# Substitutions in an antibody Fv directed at ribonuclease Z

The target is ribonuclease Z from Bacteroidota: MKVTTKGHTIIIKDTEGNIVAFLEKINNQYNSFKEHNLILDISHDKSVDVKSITIFSDLAKKHKKEKKSLVLVAQDIDYNKVPASIIVVPTQLEAHDMIEMDEIERDLGF

The starting Fv, numbered sequentially along each chain, is: VH: QVQLQESGAGLVKPSETLSLTCGVAGGSLRGYYLSWIRQPPGKGLEWIGEIFNGRSTNYNPSLKSRVTISVDTSKSQFSLKLSSVTAADTAVYYCARDDNPYSDVYIFNYWGQGTLVTVSS VL: DIQMTQSPSILSASVGDRVTITCRASQSTDTSKAWYQQKPGKAPTLVIYDDTTLYSGVPSRFSGTESGTEFTLTISSLQPDDFATYYCQQQLIFTLTFGQGTKLEIK

Predicted complex (target, then binder):
């Protein structure tokens, strides 16, 4: 996995195409990530679908309790069938836009 | 063609505030990461900090207690203030703009020419 | 606190030489690395980003590698335009960090 930062957002990229191993690495380091917005880019793994992406549900719920955004980047997924606890968008552009909107809403007290 | 240019006083007294402005021509401030980077004479580069969309700031932890970066969109400018300066703050100061704010990496392709600020009593 | 050390500090070489500049982090990191070139009196220019990707317009004689705590810039056949100071850069969590620089001089 590859970790970068831009602004107040940590971008974590799956470079090996194994989302189970990817999630395990994030969970093992979660204390380093919990106070920041997260973009989890799994677009490198072409086998991702609605069923497989549900492994991120517990992480997404945990991060929401920290009052920070978590957005997955994945392509070729039925976004309408993704559980409400998981925010997934097709591109990093849309992920950054989603996080910016969430930050504005939090600043206004929503 | 995006062009950046630093301006401000080239001499600052110890304990005072260093203040610089970067003018941005031929491009936008909003939607881009805007940075200040400095280079002491004969030494390497040090990233000072950034601002995004006129409000979202990150500062180098070693400097953050003394740094303020701000934007004036009406003048197409962004600014650096560095308080309580010492001789160690003598450097060439560069402004720079990230080329792609939606990339997971910084690509500083647009730099000002740099301005020397000397801290001397 | 991750420290970066470039080696060598000064490298003397001739046109046509193959040269390698090394940057070491004090710990292995999963972060993005870059290389910048700076000529006297000028702002730095990007050479390599995202570990191994050549920036647009950079000659193919430049290449980058990354392994563990070490990453390198290689110039396969040195040209007169390549004499400059080179900085490695690491994109850490919320901080950009540069190496102290390597001056590449004509022998």
């Amino acid at each position: 996995m590859k970790v970068t930062t831009k602004g107040h957002t940590i971008i974590i990229k799956d470079t090996e195409g194994n989302i189970v191993a990817f999630l395990e690495k994030i969970n093992n380091q979660y204390n380093s990530f919990k106070e920041h917005n997260l973009i989890l880019d799994i677009s490198h793994d072409k086998s991702v679908d609605v069923k497989s992406i549900t492994i991120f549900s517990d992480l997404a719920k945990k991060h929401k309790k920290e009052k920070k955004s978590l957005v997955l980047v994945a392509q070729d997924i039925d976004y309408n069938k993704v559980p409400a606890s998981i925010i997934v968008v097709p591109t990093q552009l849309e992920a950054h836009d989603m996080i910016e909107m969430d930050e504005i809403e939090r600043d206004l007290g929503f | 063609q995006v062009q950046l240019q630093e301006s401000g006083a080239g001499l600052v007294k110890p304990s005072e505030t260093l203040s610089l402005t970067c003018g941005v021509a031929g491009g936008s401030l909003r939607g881009y990461y805007l940075s200040w980077i400095r280079q002491p004479p004969g030494k390497g580069l040090e990233w000072i900090g950034e601002i995004f969309n006129g409000r979202s700031t990150n500062y180098n932890p070693s400097l953050k207690s003394r740094v303020t970066i701000s934007v004036d969109t009406s003048k197409s400018q962004f600014s650096l203030k560095l308080s309580s300066v010492t001789a160690a703050d003598t450097a060439v100061y560069y402004c720079a703009r990230d080329d792609n704010p939606y990339s997971d990496v910084y690509i500083f392709n647009y730099w000002g020419q740099g301005t020397l600020v000397t801290v001397s009593s | 606190d991750i420290q970066m050390t470039q080696s060598p500090s000064i490298l003397s070489a001739s046109v046509g030489d193959r040269v390698t500049i090394t940057c070491r982090a004090s710990q292995s990191t999963d972060t993005s690395k870059a290389w910048y070139q700076q000529k006297p009196g000028k702002a730095p220019t990007l050479v390599i980003y995202d570990d191994t990707t050549l920036y647009s317009g950079v000659p193919s004689r430049f290449s980058g590698t990354e392994s563990g705590t070490e990453f390198t810039l290689t110039i396969s056949s040195l040209q007169p335009d390549d004499f400059a100071t080179y900085y490695c850069q690491q994109q850490l969590i919320f901080t950009l960090t540069f190496g102290q620089g390597t001056k590449l001089e004509i022998k």

All structures and binding effects described here are computed predictions rather than measurements.

## Round 1: Heavy-chain E50R and P101L

Heavy-chain E50R with P101L is expected to weaken binding. In the parent, E50 only grazes target G7, and P101 lies at the fringe of target K6 and H96. The variant cannot be placed confidently on the target. An added positive charge near target K6, or a CDR-H3 loop loosened by losing its proline, could be responsible.

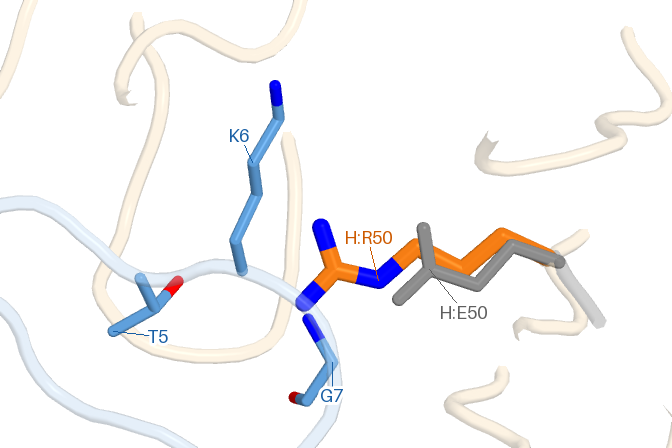
Heavy-chain E50R is overlaid on the parent's pose, with the old side chain gray, the new one orange, and target T5, K6 and G7 blue. These views use one predicted model apiece and draw its polar contacts as dashes; the discussion ignores those that don't recur across predictions.

## Round 2: Light-chain D30M and Q91L

The prediction for light-chain D30M with Q91L is essentially unaffected binding, so the parent stays. D30 packs against target M1 and shares a backbone hydrogen bond with target V3, whereas methionine rests against target K2. Q91L trades a hydrogen bond to the target T5 backbone for packing on that residue. New packing may offset the lost bonds.

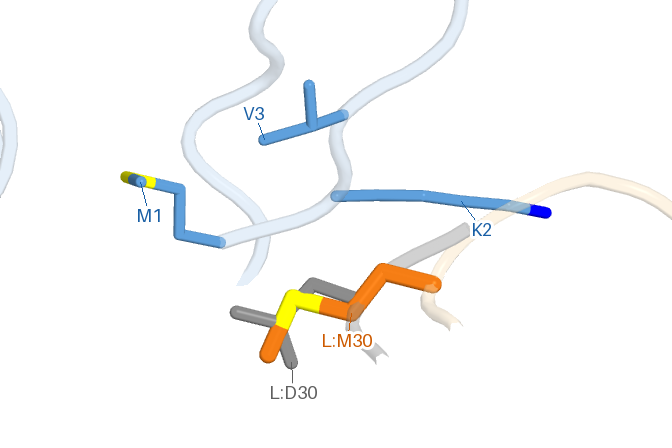
Light-chain D30M is shown with target M1, K2 and V3.

## Round 3: Light-chain L92M and T95L

Light-chain L92M with T95L makes for an unchanged binder in the model, and neither is kept. Position 92 loses its backbone hydrogen bond to target T5, apparently at little cost. Position 95 has no persistent target contact with either side chain.

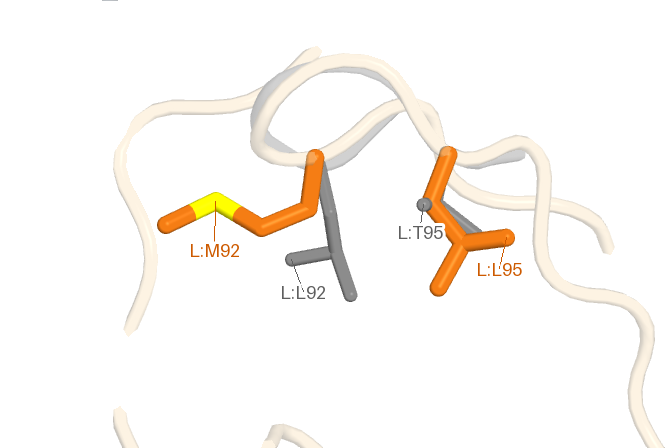
Light-chain L92M and T95L are shown with no target residue close enough to draw.

## Round 4: Light-chain D50E and L92N

For light-chain D50E with L92N, we expect weaker binding than the parent's. D50 forms a salt bridge with target K2, and the L92 backbone bonds to target T5. The variant has no reliable pose. Glutamate preserves the charge, so its extra length may be at fault, although the polar asparagine in CDR-L3 is just as plausible.

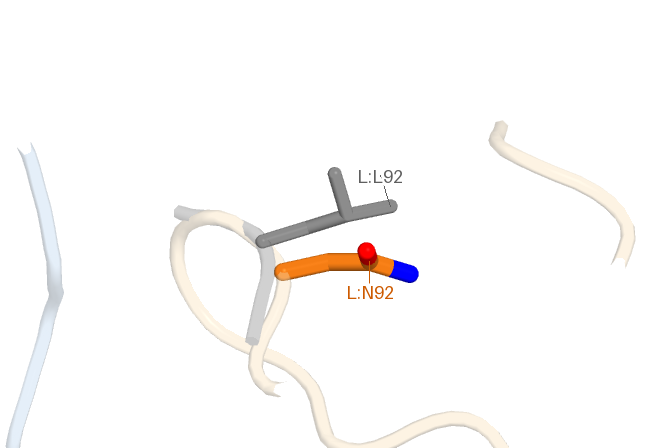
Light-chain L92N is shown with no target residue within drawing range.

## Round 5: Heavy-chain D104K and Y106F

With heavy-chain D104K and Y106F, predicted binding is down against the parent. D104 pairs with target K13, while Y106 lies against target K6 and hydrogen-bonds to the target G7 backbone. No dependable pose emerges for the variant. Lysine would set like charges together and phenylalanine lacks the hydroxyl, so both may contribute.

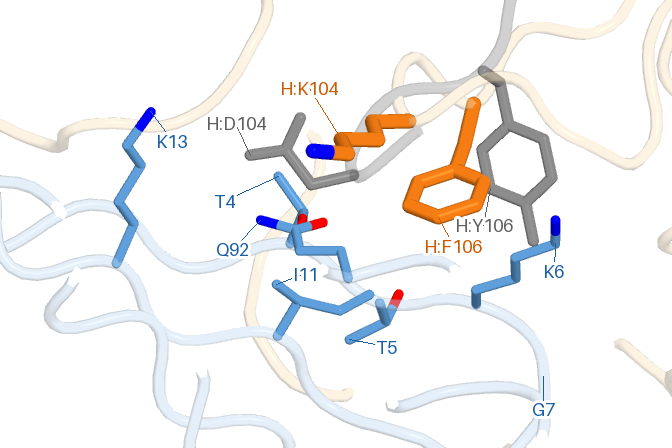
Heavy-chain D104K and Y106F are shown among target residues including K6, G7, I11 and K13.

## Round 6: Heavy-chain S56W and light-chain F94T

As a result of heavy-chain S56W and light-chain F94T, predicted affinity falls. S56 hydrogen-bonds to target H8, and F94 nestles among target T5, G7, H8, I10 and H36. The variant's placement is uncertain, but threonine is probably too small to cover that patch, and tryptophan may crowd its edge.

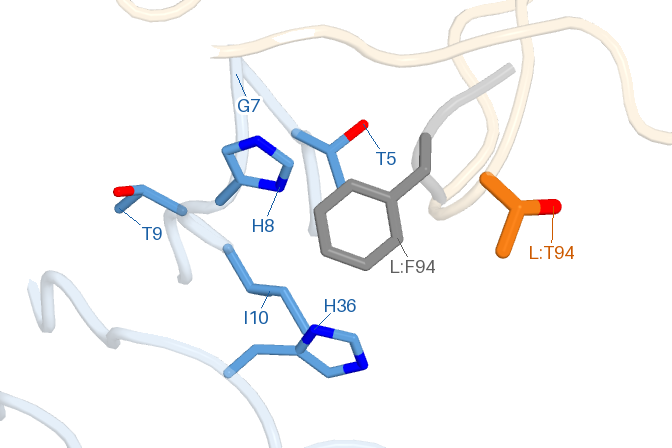
Light-chain F94T is overlaid on the parent's pose near target T5, G7, H8, I10 and H36.

## Round 7: Heavy-chain S56E and light-chain I93L

Heavy-chain S56E with light-chain I93L is expected to improve binding, and this variant becomes the parent. Position 56 exchanges its hydrogen bond to target H8 for packing along target G7 and H8. Isoleucine 93 touches target T5, whereas leucine, branching farther from the backbone, reaches the hydrophobic target I10.

In the heavy chain, R30 gains a salt bridge to target E100 and Y33 bonds to the backbone of target T5 and K6, while CDR-H3 sheds some contacts. Better hydrophobic pairing may help, but neither substitution is isolated.

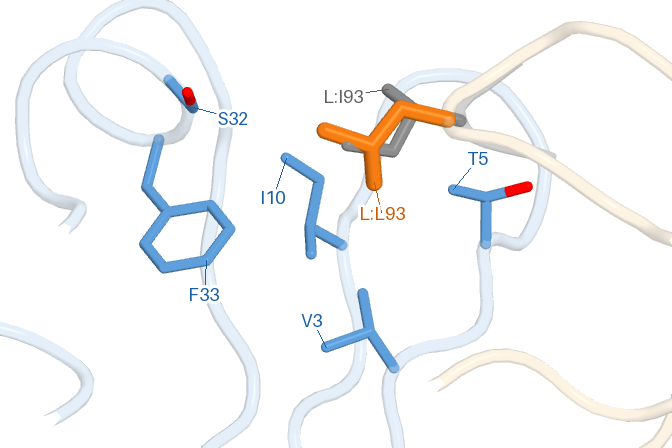
Light-chain I93L is shown with target V3, T5, I10, S32 and F33.

## Round 8: Heavy-chain G54L and V105T

The computed verdict on heavy-chain G54L with V105T is unaffected binding, and the parent is retained. Neither position holds a lasting contact with the target before or after, which fits the indifference to added bulk in CDR-H2 and a hydroxyl in CDR-H3.

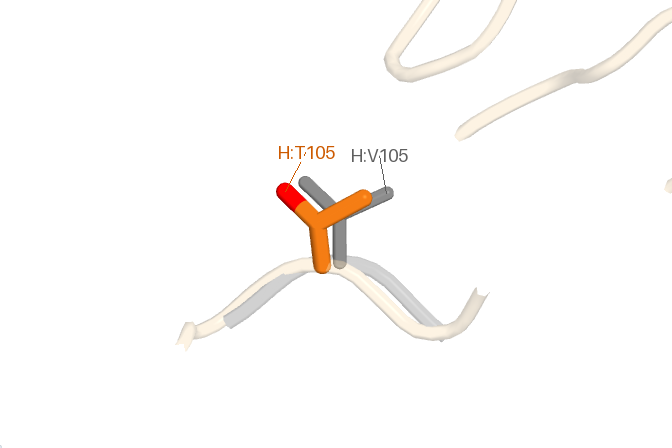
Heavy-chain V105T is shown with no target residue near enough to include.

## Round 9: Heavy-chain R30K and D104E

Heavy-chain R30K with D104E makes for a worse predicted binder, although both charges are conserved. Lysine loses the salt bridge to target E100, perhaps because it lacks arginine's reach and broad guanidinium group. Glutamate 104 keeps the bridge to target K13, adds packing on target I11 and remains near the like-charged target D41. Heavy-chain Y33 also loses its bonds to the target backbone from T5 to G7, another possible cost.

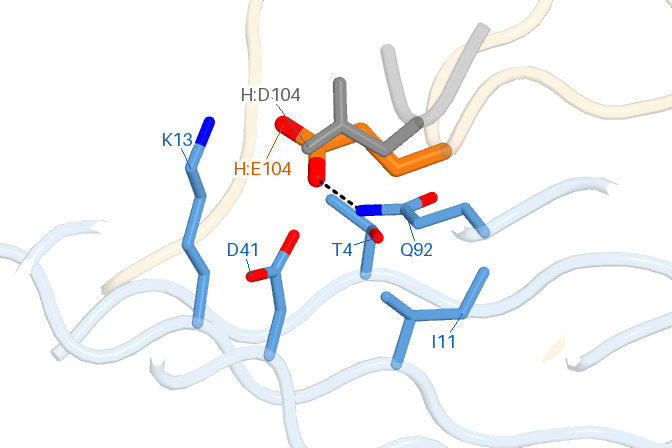
Heavy-chain D104E is shown with target T4, I11, K13, D41 and Q92.

## Round 10: Heavy-chain D98E and light-chain S32P

For heavy-chain D98E with light-chain S32P, we expect much stronger binding than the parent's, and both are carried forward. Glutamate maintains the salt bridge to target K6 with a longer side chain. S32 only skims target K2, V3 and T4, whereas the proline ring sits against T4 and may stiffen CDR-L1.

Heavy-chain Y33 gains a hydrogen bond to target T5, heavy-chain D104 adds packing against target K13, and light-chain L93 meets target F33. These changes suggest a closer overall fit, for which the credit cannot be divided.

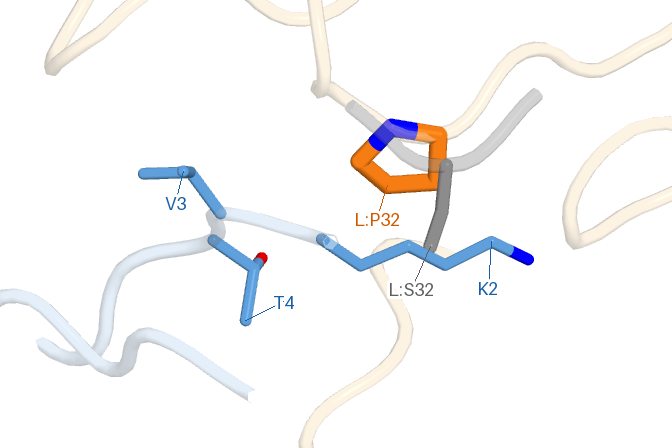
Light-chain S32P is shown beside target K2, V3 and T4.

## Round 11: Heavy-chain F52E and light-chain D30G

With heavy-chain F52E and light-chain D30G, modelled binding is sharply down. In the parent, F52 covers target K6 and G7, and D30 engages target M1 and the V3 backbone. The variant yields no trustworthy pose. Glutamate removes an aromatic packing surface, while glycine may leave CDR-L1 too flexible to hold its place.

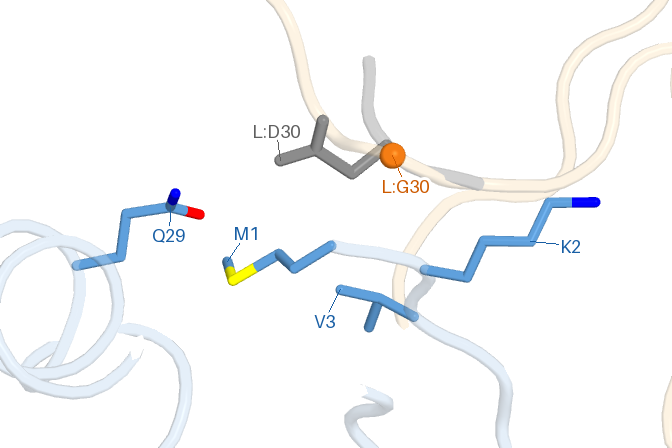
Light-chain D30G is shown with target M1, K2, V3 and Q29.

## Round 12: Light-chain D30L and D51R

As a result of light-chain D30L and D51R, computed affinity declines. Leucine preserves the contact with target M1 and the backbone bond to target V3, and adds packing on V3. Arginine forfeits the salt bridge to target K2 and merely brushes M1. Reversing the charge beside a lysine is therefore the likelier cause.

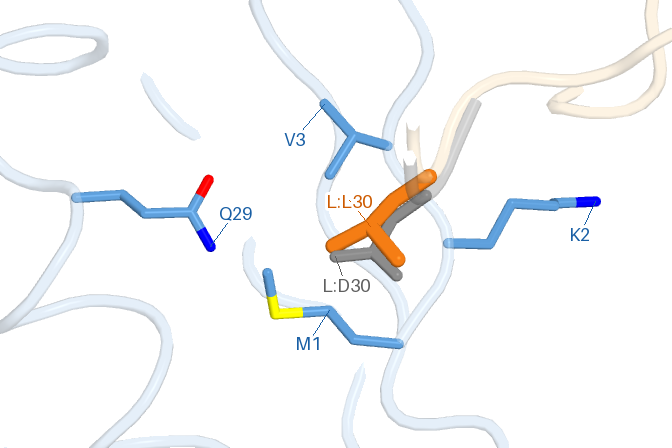
Light-chain D30L is shown with target M1, K2, V3 and Q29.

## Round 13: Heavy-chain E56R and E98D

Heavy-chain E56R with the reversion E98D is expected to weaken binding. Arginine leaves target G7, stays against target H8 and bridges to target E100, while aspartate still pairs with target K6. The pose shifts, however: heavy-chain R55 gains bridges to target E100 and D107, heavy-chain R30 loses its own, and heavy-chain Y33 gives up a hydrogen bond and packing at target T5. The added salt bridges apparently cannot compensate for the displacement, the shorter acid at 98, or both.

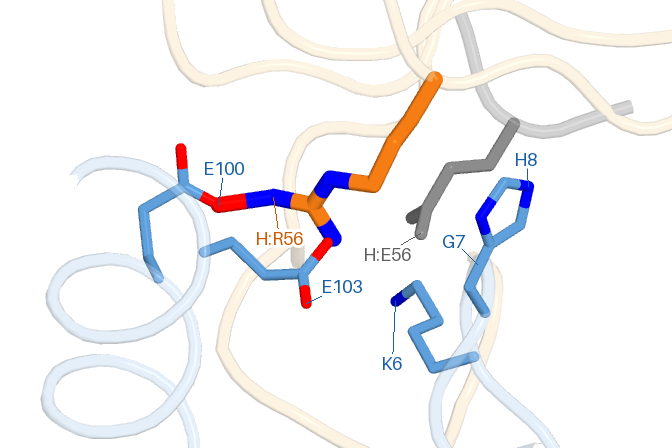
Heavy-chain E56R is shown with target K6, G7, H8, E100 and E103.

## Round 14: Heavy-chain V105T and I107Q

The prediction for heavy-chain V105T with I107Q is improved binding, and both enter the parent. V105 scarcely reaches target K6, whereas T105 forms a backbone hydrogen bond with it. Position 107 has no stable target contact in either form. Since V105T brings no predicted gain alongside G54L in round 8, the benefit may depend on Q107 reshaping CDR-H3 or on the newer parent. The contacts do not settle this.

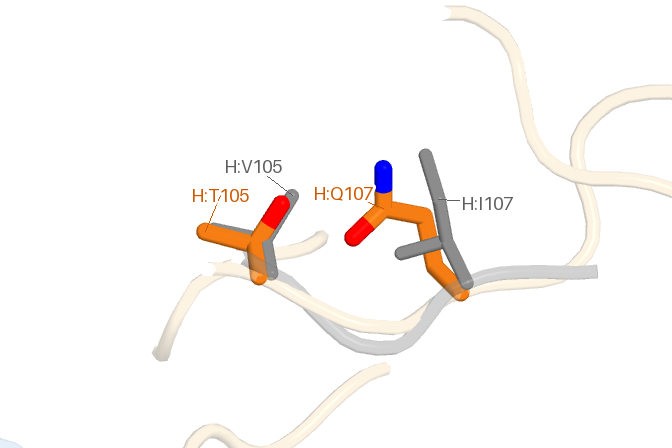
Heavy-chain V105T and I107Q are shown with no target residue close enough to draw.

## Round 15: Light-chain Q91S and F94L

Light-chain Q91S with F94L makes for a far worse binder in the model, and the parent stands. Q91 hydrogen-bonds to target T4 and T5, contacts the shorter serine loses. F94 spans target T5, H8, I10 and H36, whereas leucine retains only a glancing touch on T5. Together with round 6, this suggests that the patch favors an aromatic ring, although F94 is never substituted alone.

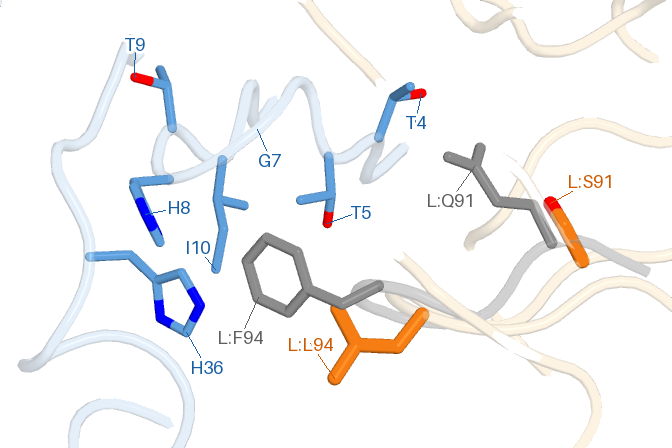
Light-chain F94L and Q91S are shown among target residues including T4, T5, H8, I10 and H36.

## The resulting design and the target's preferences

The best design comes from round 14 and is predicted to bind far better than the starting Fv. It carries heavy-chain S56E, D98E, V105T and I107Q, with light-chain S32P and I93L.

Its sequence is: VH: QVQLQESGAGLVKPSETLSLTCGVAGGSLRGYYLSWIRQPPGKGLEWIGEIFNGRETNYNPSLKSRVTISVDTSKSQFSLKLSSVTAADTAVYYCAREDNPYSDTYQFNYWGQGTLVTVSS VL: DIQMTQSPSILSASVGDRVTITCRASQSTDTPKAWYQQKPGKAPTLVIYDDTTLYSGVPSRFSGTESGTEFTLTISSLQPDDFATYYCQQQLLFTLTFGQGTKLEIK

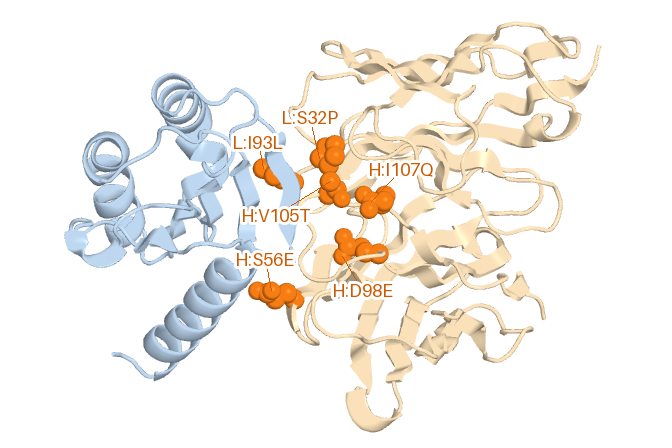
The whole complex is shown with the target pale blue, the binder pale orange and the side chains that differ from the start as orange spheres.

The predictions favor a binder that follows the target from M1 to H8 and meets its lysines with acids: light-chain D50 and D51 at target K2, heavy-chain E98 at target K6, and heavy-chain D104 at the nearby target K13. Arginine at heavy-chain 30 complements target E100.

They also favor aromatic packing, with heavy-chain Y33 and F52 over target K6 and G7, and light-chain F94 across target T5, H8, I10 and H36. In the light chain, proline at 32 suits target T4, leucine at 93 suits target I10 and F33, and position 91 appears to need enough length to reach target T5. Heavy-chain E56 packs at target G7 and H8, while heavy-chain T105 and light-chain D30 supply backbone hydrogen bonds.

The predictions disfavor reversing the acids that face lysines, replacing the aromatic rings at heavy-chain 52 and light-chain 94, and adding salt bridges at the expense of the pose. Even charge-preserving substitutions warrant caution. Because every round changes two residues, each preference for a single position remains an inference.